The target is holo-[acyl-carrier-protein] synthase from an Aerophobetes bacterium, with this sequence: MMVKGVGIDIVEIDRVRNALQKWGDIFENKILTGEEISSKEKSSKGRVTFLAGRFAAKEAIFKSLGISIPYWQKLSILAGERGEPVVKFRKEILKESKVKNVKRILVSISHSKKYAVAQALVLG

The starting binder is a nanobody: QVQLQESGGGLVQPGGSLRLSCAASGSVSSIYSMGWYRQPPGKQREWVATIVRSGITFYADSVKGRFAISRDNAKNTVYLQMNDLKPEDTAVYYCNANTDYGLSWGQGTQVTVSS

Co-folded model of the target and the binder:
Amino acid sequence: MMVKGVGIDIVEIDRVRNALQKWGDIFENKILTGEEISSKEKSSKGRVTFLAGRFAAKEAIFKSLGISIPYWQKLSILAGERGEPVVKFRKEILKESKVKNVKRILVSISHSKKYAVAQALVLG
Amino acid sequence: QVQLQESGGGLVQPGGSLRLSCAASGSVSSIYSMGWYRQPPGKQREWVATIVRSGITFYADSVKGRFAISRDNAKNTVYLQMNDLKPEDTAVYYCNANTDYGLSWGQGTQVTVSS
């Protein structure tokens, strides 16, 4: 398999916190799929950092595929056996992709007190 | 901590209906979502439906239009109404809750769809 796309995104955790304070579940439900919501335990304080990481990760994936419209609900980022992020995507997202023959998408997520950052690699 | 108890499973003919219940007890105010998963025989557990605190619901594609998740806050109970059941819906159904203390799971209830 070869790398066919790369994306990176950085997001301010405070902006995600403010959006959650203002819009609550409406904001979270826009970004996360129901599967993501049901599968990942988070305290209310850990919730902000988790959501910021997932937001950054999905943005990085959209960039790595050359997708300009954010299809938040067509991507789920779940926890693997060691807690690593595992990308599950609906095939419909590939119709919008500028990258062809996508076989796998890898993501790495990191954060500090102020920022969440994610990198995506598209393999094919 | 939150404890979950599923009920309502059983044997039903294709095309039939069942309603599953998941009663939550303990620190129920810490719950911000509840969901249903299922594990078909010999397969991995798969997500079915989620309901969040605000009442918004989500469904897996395989059950959309046939299953409905709902909640009774007075009873701290979440339901899964399953209509137009098919043999491929045969599975052990598990309830979960996402809480401030972590993810809680019920023990499961068997649903068998067979003629």

Numbering is sequential along each chain, with no antibody scheme applied. All structures and binding effects here are computed predictions, and none has been measured.

The nanobody sits against a largely helical patch. Its framework residues W47 and Y37 rest on the target's G34, E35 and S38, and its D61 forms a salt bridge with the target's R90. CDR2 covers the target's N29, G34, I37 and S38, while CDR3 hydrogen-bonds to the backbone where that helix runs into a loop. Each variant is compared with the parent sequence, the best design so far, which at first is the starting nanobody.

Problem: In CDR3, N98 hydrogen-bonds to the target's backbone at I37, K40 and E41 and leans on E41. What does N98E do?

Solution: The predicted loss is large, and the model finds no reliable way to dock the variant. Glutamate is longer, cannot donate hydrogen bonds and would bring negative charge near the target's E41, any of which could be responsible.

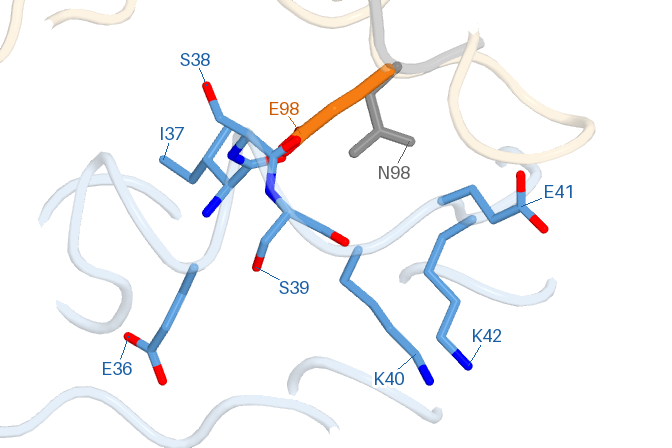
N98E laid onto the parent's pose near target residues E36 to K42, with the old side chain gray, the new one orange and the target blue. Here and below, any dashes link polar atoms that lie close in one sampled model; the text goes by what most predictions agree on, which may be fewer bonds.

Problem: F58 in CDR2 lies against the target's N29, G34 and I37. In CDR3, N98 bonds to the target's backbone and D100 grazes its K42 and S43. How does F58L/N98Q/D100H fare?

Solution: It is predicted to bind far worse, and its placement is uncertain. Losing a ring or lengthening a backbone-binding amide could each hurt, but this variant cannot separate the mutations.

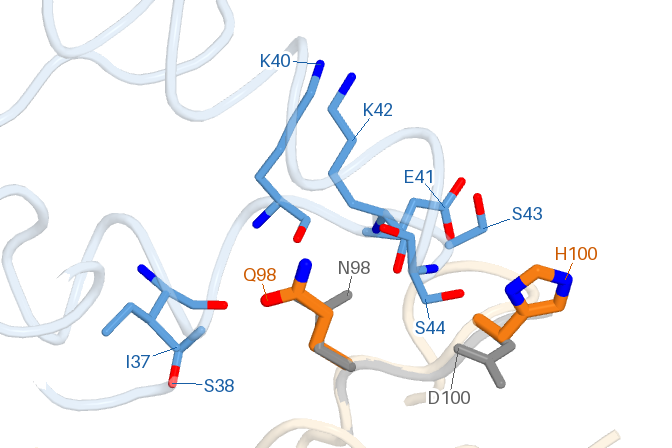
N98Q and D100H laid onto the parent's pose, near the target's I37, E41, K42 and S43.

Problem: Y32 in CDR1 brushes the target's K40, E41 and K42. In CDR3, N96 bonds to the backbone of the target's S38, and L103 rests on its E41. What follows from Y32F/N96Q/L103P?

Solution: Computed binding falls sharply, and no dependable pose emerges. Glutamine may overreach the backbone and proline may distort CDR3, though the cause is not isolated.

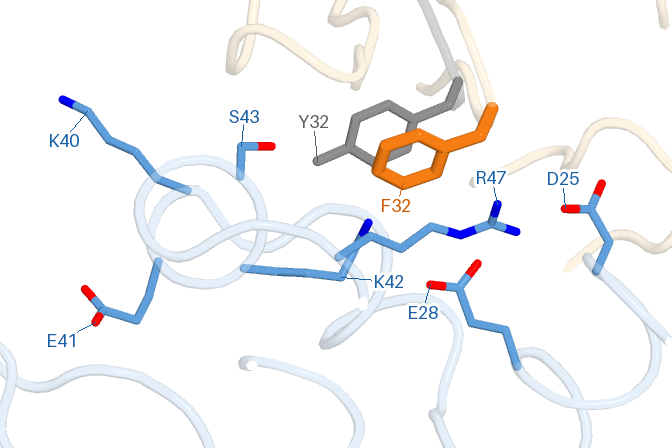
Y32F beside the target's K40, E41, K42 and R47.

Problem: The ring of F58 spans the target's N29, G34 and I37. What happens with F58V?

Solution: By the model, this variant is much less likely to bind, and it has no settled position. Glycine leaves the helix backbone exposed, and short, branched valine probably cannot cover it as a flat ring does.

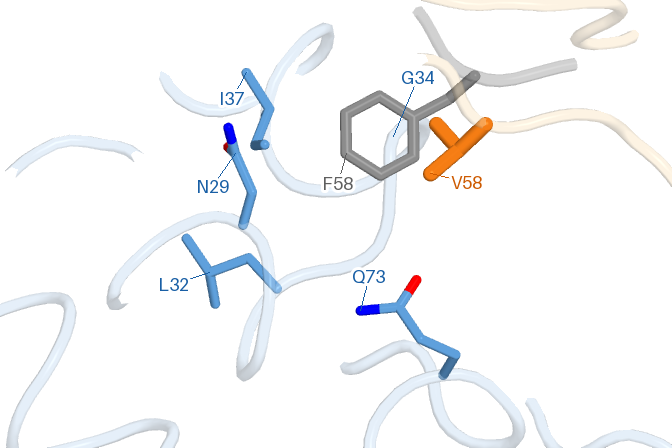
F58V facing the target's N29, G34 and I37.

Problem: N98 meets the target's backbone at I37, K40 and E41. How does N98F compare?

Solution: Predicted affinity is far lower, with no trustworthy pose. The phenyl ring offers no hydrogen bonds and is probably too bulky for this polar spot.

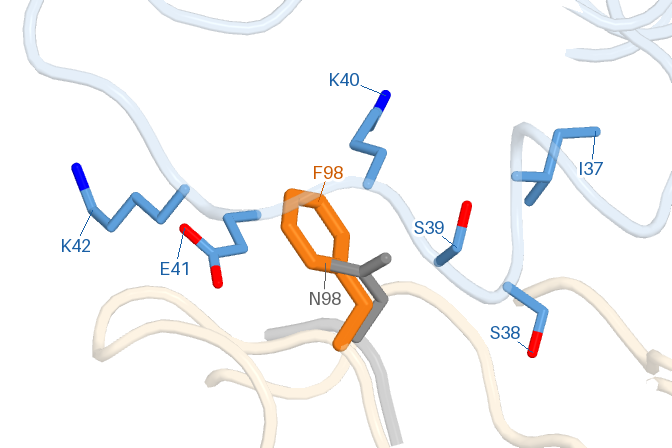
N98F alongside target residues I37 to K42.

Problem: N96 hydrogen-bonds to the backbone of the target's S38. What is the effect of N96S?

Solution: The variant is predicted to bind worse. S96 makes no lasting contact with the target, which suggests that serine is too short to reach the backbone.

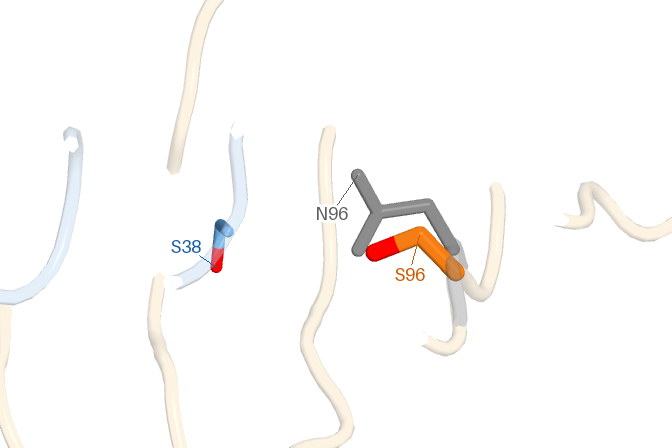
N96S near the target's S38.

Problem: G35 in the binder's CDR1 is in faint contact with the target's S38. What does G35R bring?

Solution: It brings a large predicted loss, and the model cannot place the binder with confidence. There is probably no room for arginine where the two proteins come this close.

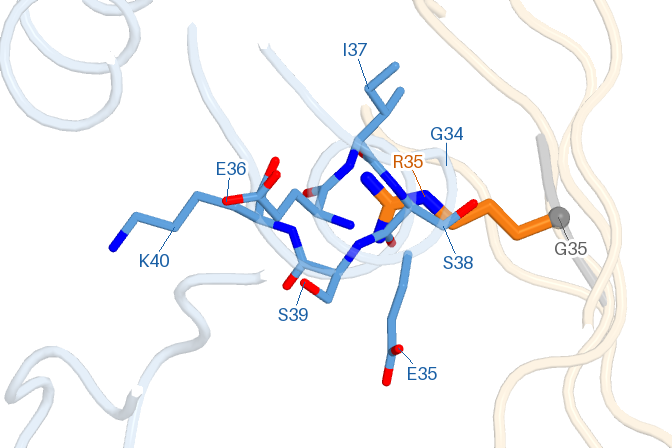
G35R laid onto the parent's pose, by target residues G34 to K40.

Problem: S33 in CDR1 skims the target's I37 and S38. In CDR2, V52 presses on the target's I37, and F58 covers its N29, G34 and I37. How does S33L/V52I/F58R do?

Solution: Computed binding drops steeply, leaving no credible pose. Added bulk around the target's I37 and the missing ring are both plausible causes.

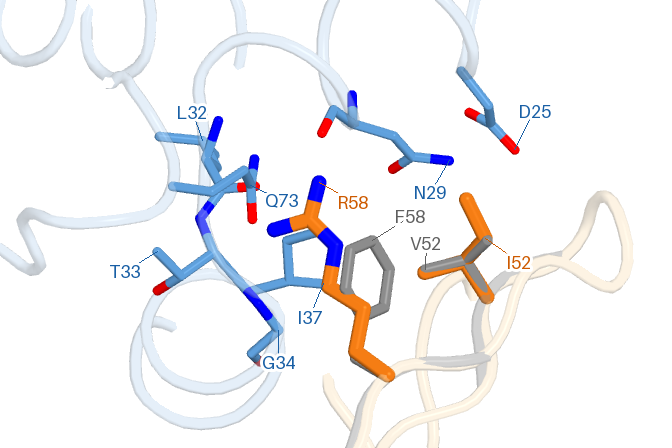
F58R and V52I laid onto the parent's pose, near the target's N29, G34 and I37.

Problem: I56 in CDR2 only just reaches the target's N29. What comes of I56D?

Solution: Predicted affinity is lower. D56 touches N29 just as lightly, so the contacts do not explain the loss. Negative charge may be unwelcome on a helix that also carries the target's D25.

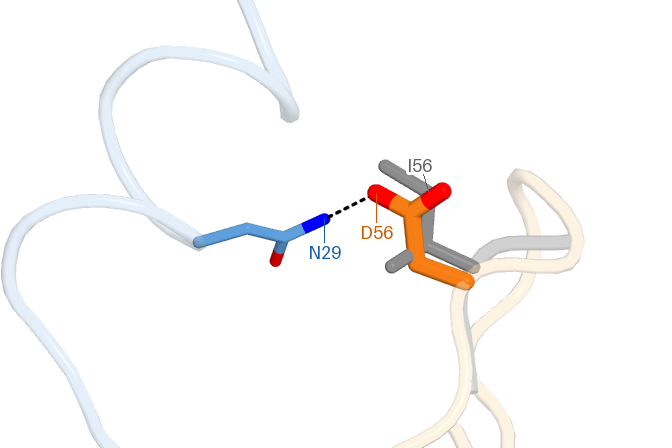
I56D next to the target's N29.

Problem: L103 in CDR3 rests against the target's E41. What does L103G change?

Solution: The model makes this variant less likely to bind and is unsure where it sits. Glycine removes a side chain that can nestle against the carbon stem of glutamate, and it may also loosen CDR3.

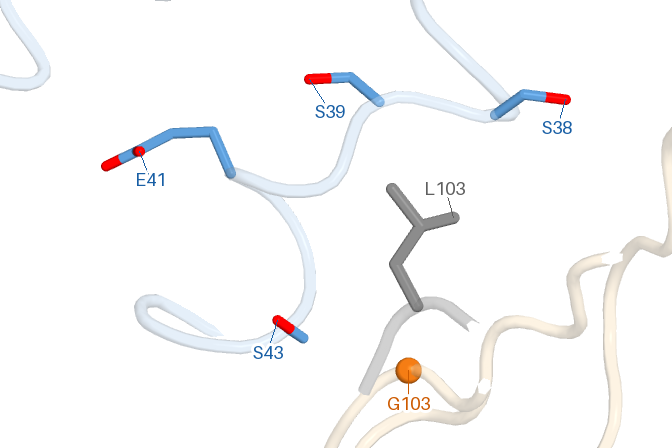
L103G near the target's S38, S39 and E41.

Problem: S33 lightly touches the target's I37 and S38. How does S33D fare?

Solution: It is predicted to bind much worse, with no reliable docking. A carboxylate enclosed beside the target's nonpolar I37 would probably lose water without gaining a partner.

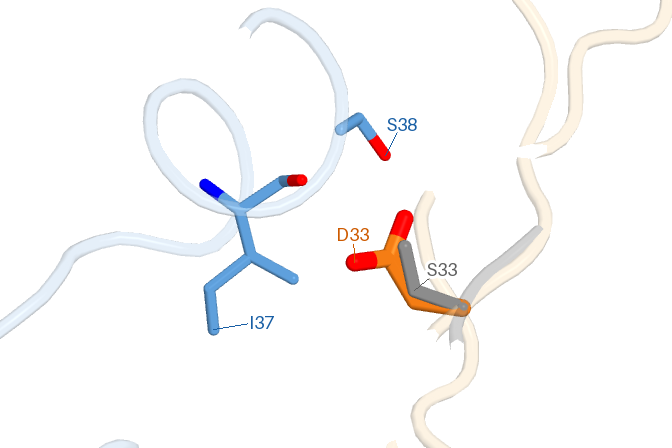
S33D laid onto the parent's pose, beside the target's I37 and S38.

Problem: F58 lies across the target's N29, G34 and I37. What does F58L do alone?

Solution: The result is a large predicted loss and an unresolved pose. This mutation alone is enough to undo the interface, whatever N98Q/D100H added earlier. Both leucine and valine are hydrophobic, so ring shape seems to matter more than greasiness.

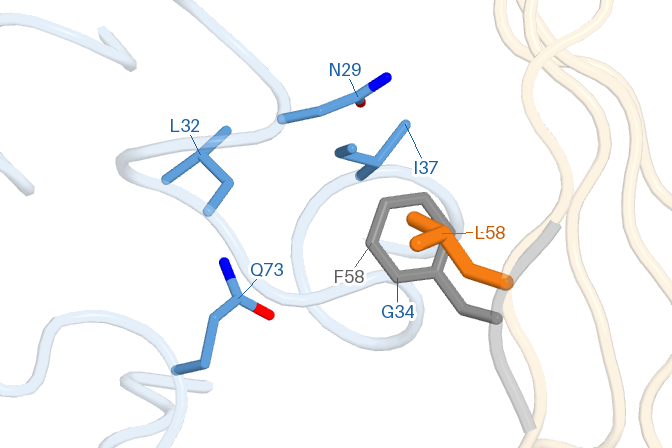
F58L opposite the target's N29, G34 and I37.

Problem: T50 in CDR2 sits against the target's G34 and S38, hydrogen-bonding to the G34 backbone and to S38. What is the outcome of T50I?

Solution: Predicted affinity is much lower, and the model settles on no pose. Isoleucine keeps the branching but replaces the hydroxyl with a larger nonpolar group, which likely costs the hydrogen bonds and crowds the helix.

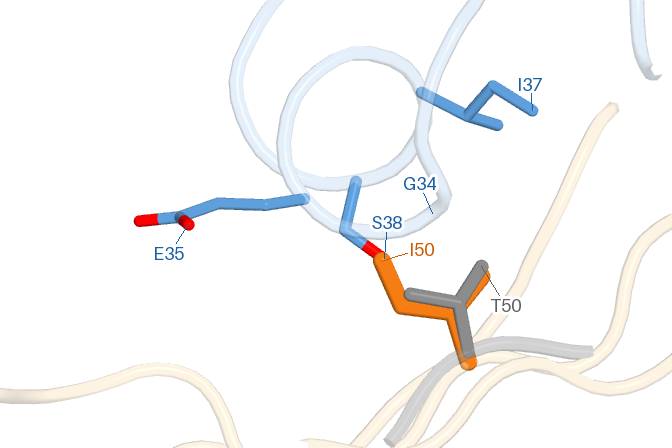
T50I laid onto the parent's pose, against the target's G34, I37 and S38.

Problem: Y32 grazes the target's K40 to K42, T57 in CDR2 has no regular partner, and F58 covers the target's N29, G34 and I37. What happens with Y32R/T57I/F58Y?

Solution: Computed binding is about the same, so the starting design remains the parent sequence. Y58 rests on the target's G34, I57 stays out of contact, and R32 lies near the target's similarly charged R47. Another ring seems tolerable at position 58, though opposing effects could be cancelling.

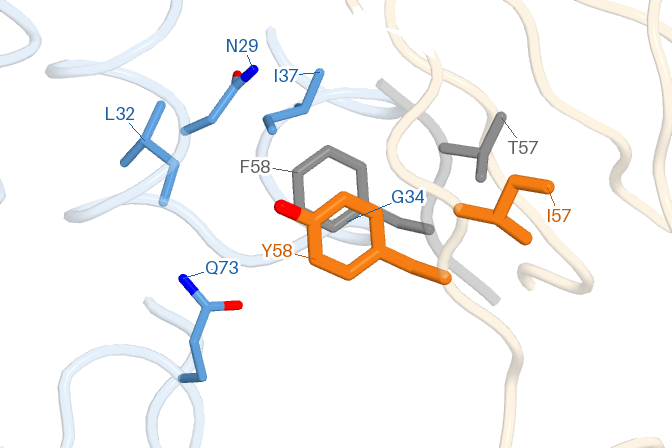
F58Y and T57I near the target's N29, G34 and I37.

Problem: Y32 sits at the fringe of the target's K40, E41 and K42. What does Y32R do by itself?

Solution: The variant is predicted to bind better and becomes the parent sequence. R32 has no persistent partner, and the binder's T50 no longer presses on the target's S38, so the contacts leave the gain unexplained. The earlier tie suggests that T57I/F58Y together offset this benefit.

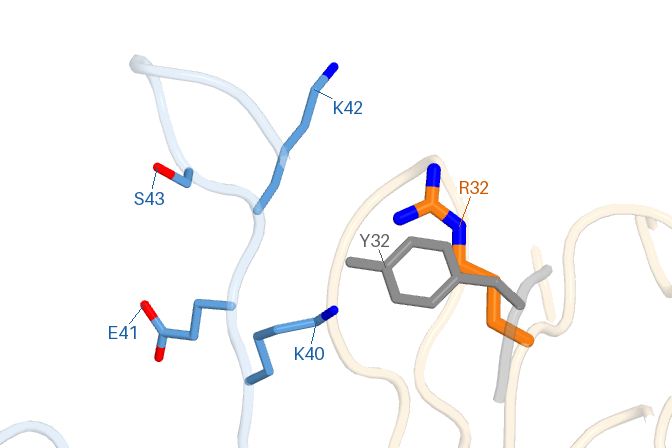
Y32R near target residues K40 to S43.

Problem: In the parent sequence, now carrying Y32R, N98 bonds to the target's backbone at I37 and K40. How does N98S compare?

Solution: Computed binding goes up, and N98S is carried forward. S98 keeps the bond to the K40 backbone, and the binder's L103 now also leans on K40. A small hydrogen-bond donor may let CDR3 settle more snugly, consistent with the predicted losses for larger glutamate and phenylalanine.

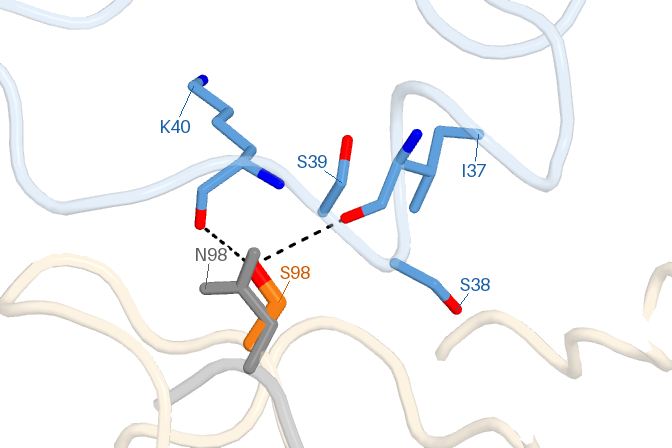
N98S beside target residues I37 to K40.

Problem: In CDR1, V28 makes no regular contact and M34 brushes the target's S38. F58 now rests on the target's G34 and I37. What follows from V28I/M34S/F58H?

Solution: This is a predicted gain, and all three mutations join the parent sequence. H58 lies against the target's N29 and G34 and hydrogen-bonds to N29, while I28 stays out of contact and S34 still only brushes S38. The binder's S54 and I56 now reach the target's D25, with S54 forming a hydrogen bond, and the binder's K64 is no longer close to the target's like-charged R90. Histidine plausibly helps by being both flat and polar, but its share cannot be separated from those of the CDR1 mutations.

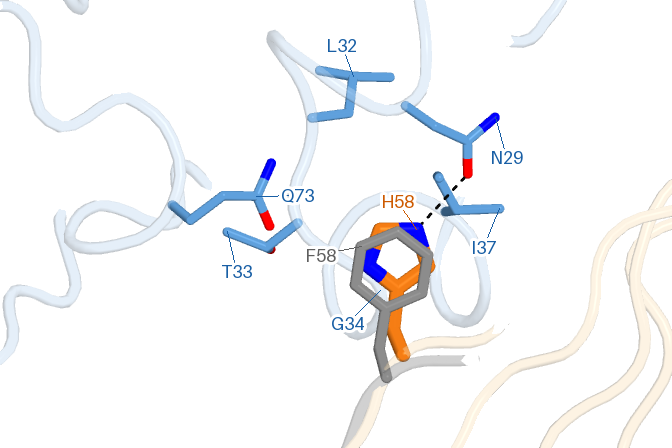
F58H facing the target's N29, G34 and I37.

Problem: I56 now nestles against the target's D25, I26 and N29. What is the effect of I56H?

Solution: By the model, the variant is less likely to bind. H56 keeps N29 but loses D25 and I26. Taken with I56D, this suggests that a nonpolar side chain suits the position better than a polar one.

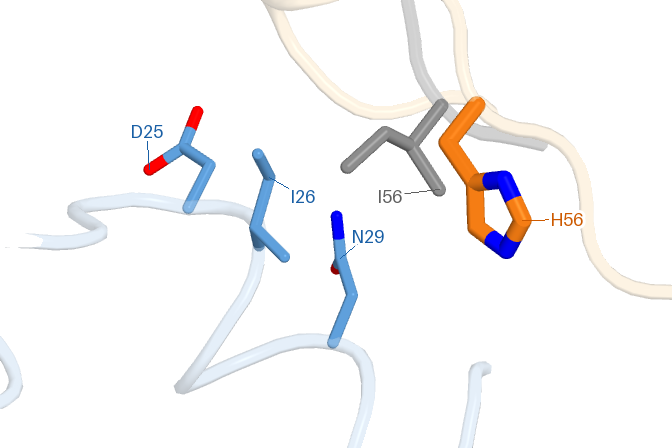
I56H by the target's D25, I26 and N29.

Problem: T50 bonds to the target's G34 backbone and S38 and touches its I37. V52 rests on the target's N29 and I37, and N96 bonds to its S38 backbone. How does T50R/V52Y/N96T fare?

Solution: It is predicted to bind far worse, with no convincing pose. Arginine and tyrosine probably overfill the center of the interface, and threonine may fall short of the backbone, but the effects are not separable.

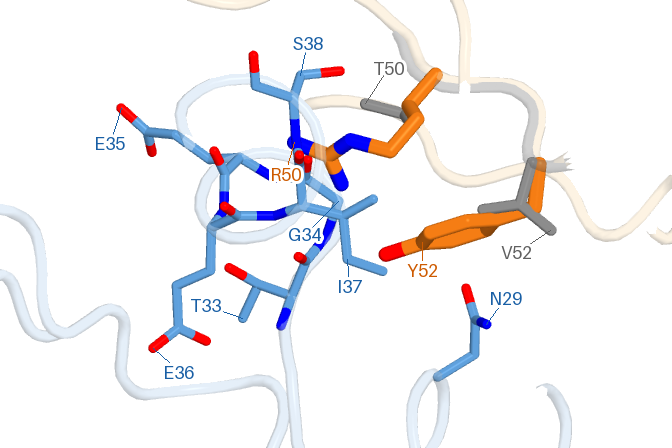
T50R and V52Y laid onto the parent's pose, near the target's N29, G34, I37 and S38.

The best design carries V28I/Y32R/M34S/F58H/N98S. It is predicted to bind far better than the start, and the model is confident of its interface.

Its sequence is: QVQLQESGGGLVQPGGSLRLSCAASGSISSIRSSGWYRQPPGKQREWVATIVRSGITHYADSVKGRFAISRDNAKNTVYLQMNDLKPEDTAVYYCNASTDYGLSWGQGTQVTVSS

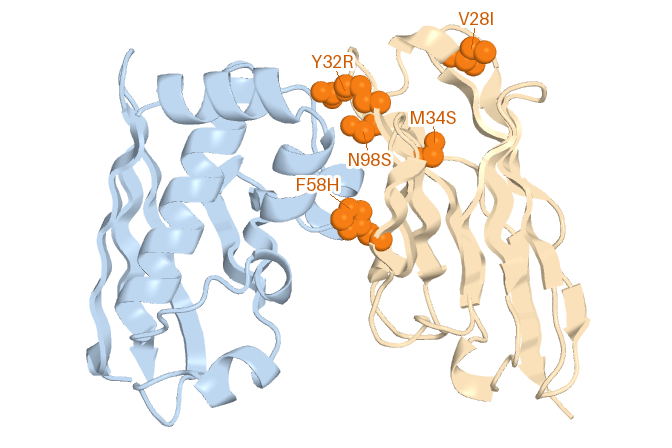
The final complex, with the target pale blue, the binder pale orange and the side chains that differ from the start as orange spheres.

The predictions favor a binder that fits closely around the target's G34, I37 and S38. In the binder, W47 and Y37 supply aromatic surfaces, T50 a compact hydroxyl and V52 a small nonpolar contact. Position 58 appears to need a flat ring over the target's G34, and histidine there also bonds to the target's N29. Nearby, the binder's nonpolar I56 covers the target's D25, I26 and N29, while S54 bonds to D25.

At the helix end, the model prefers side chains of the right length to bond to the target's backbone: asparagine at binder position 96 for S38, and serine at 98 for K40. The binder's L103 lies along the target's S39 to E41, and its D61 pairs with the target's R90. Arginine at binder position 32 is favored over tyrosine for unclear reasons, despite ending up near the target's positive K40.

The predictions argue against aliphatic replacements at binder position 58, larger side chains at 35, 50 and 98, acidic ones at 33, 56 and 98, and trimming N96 or L103.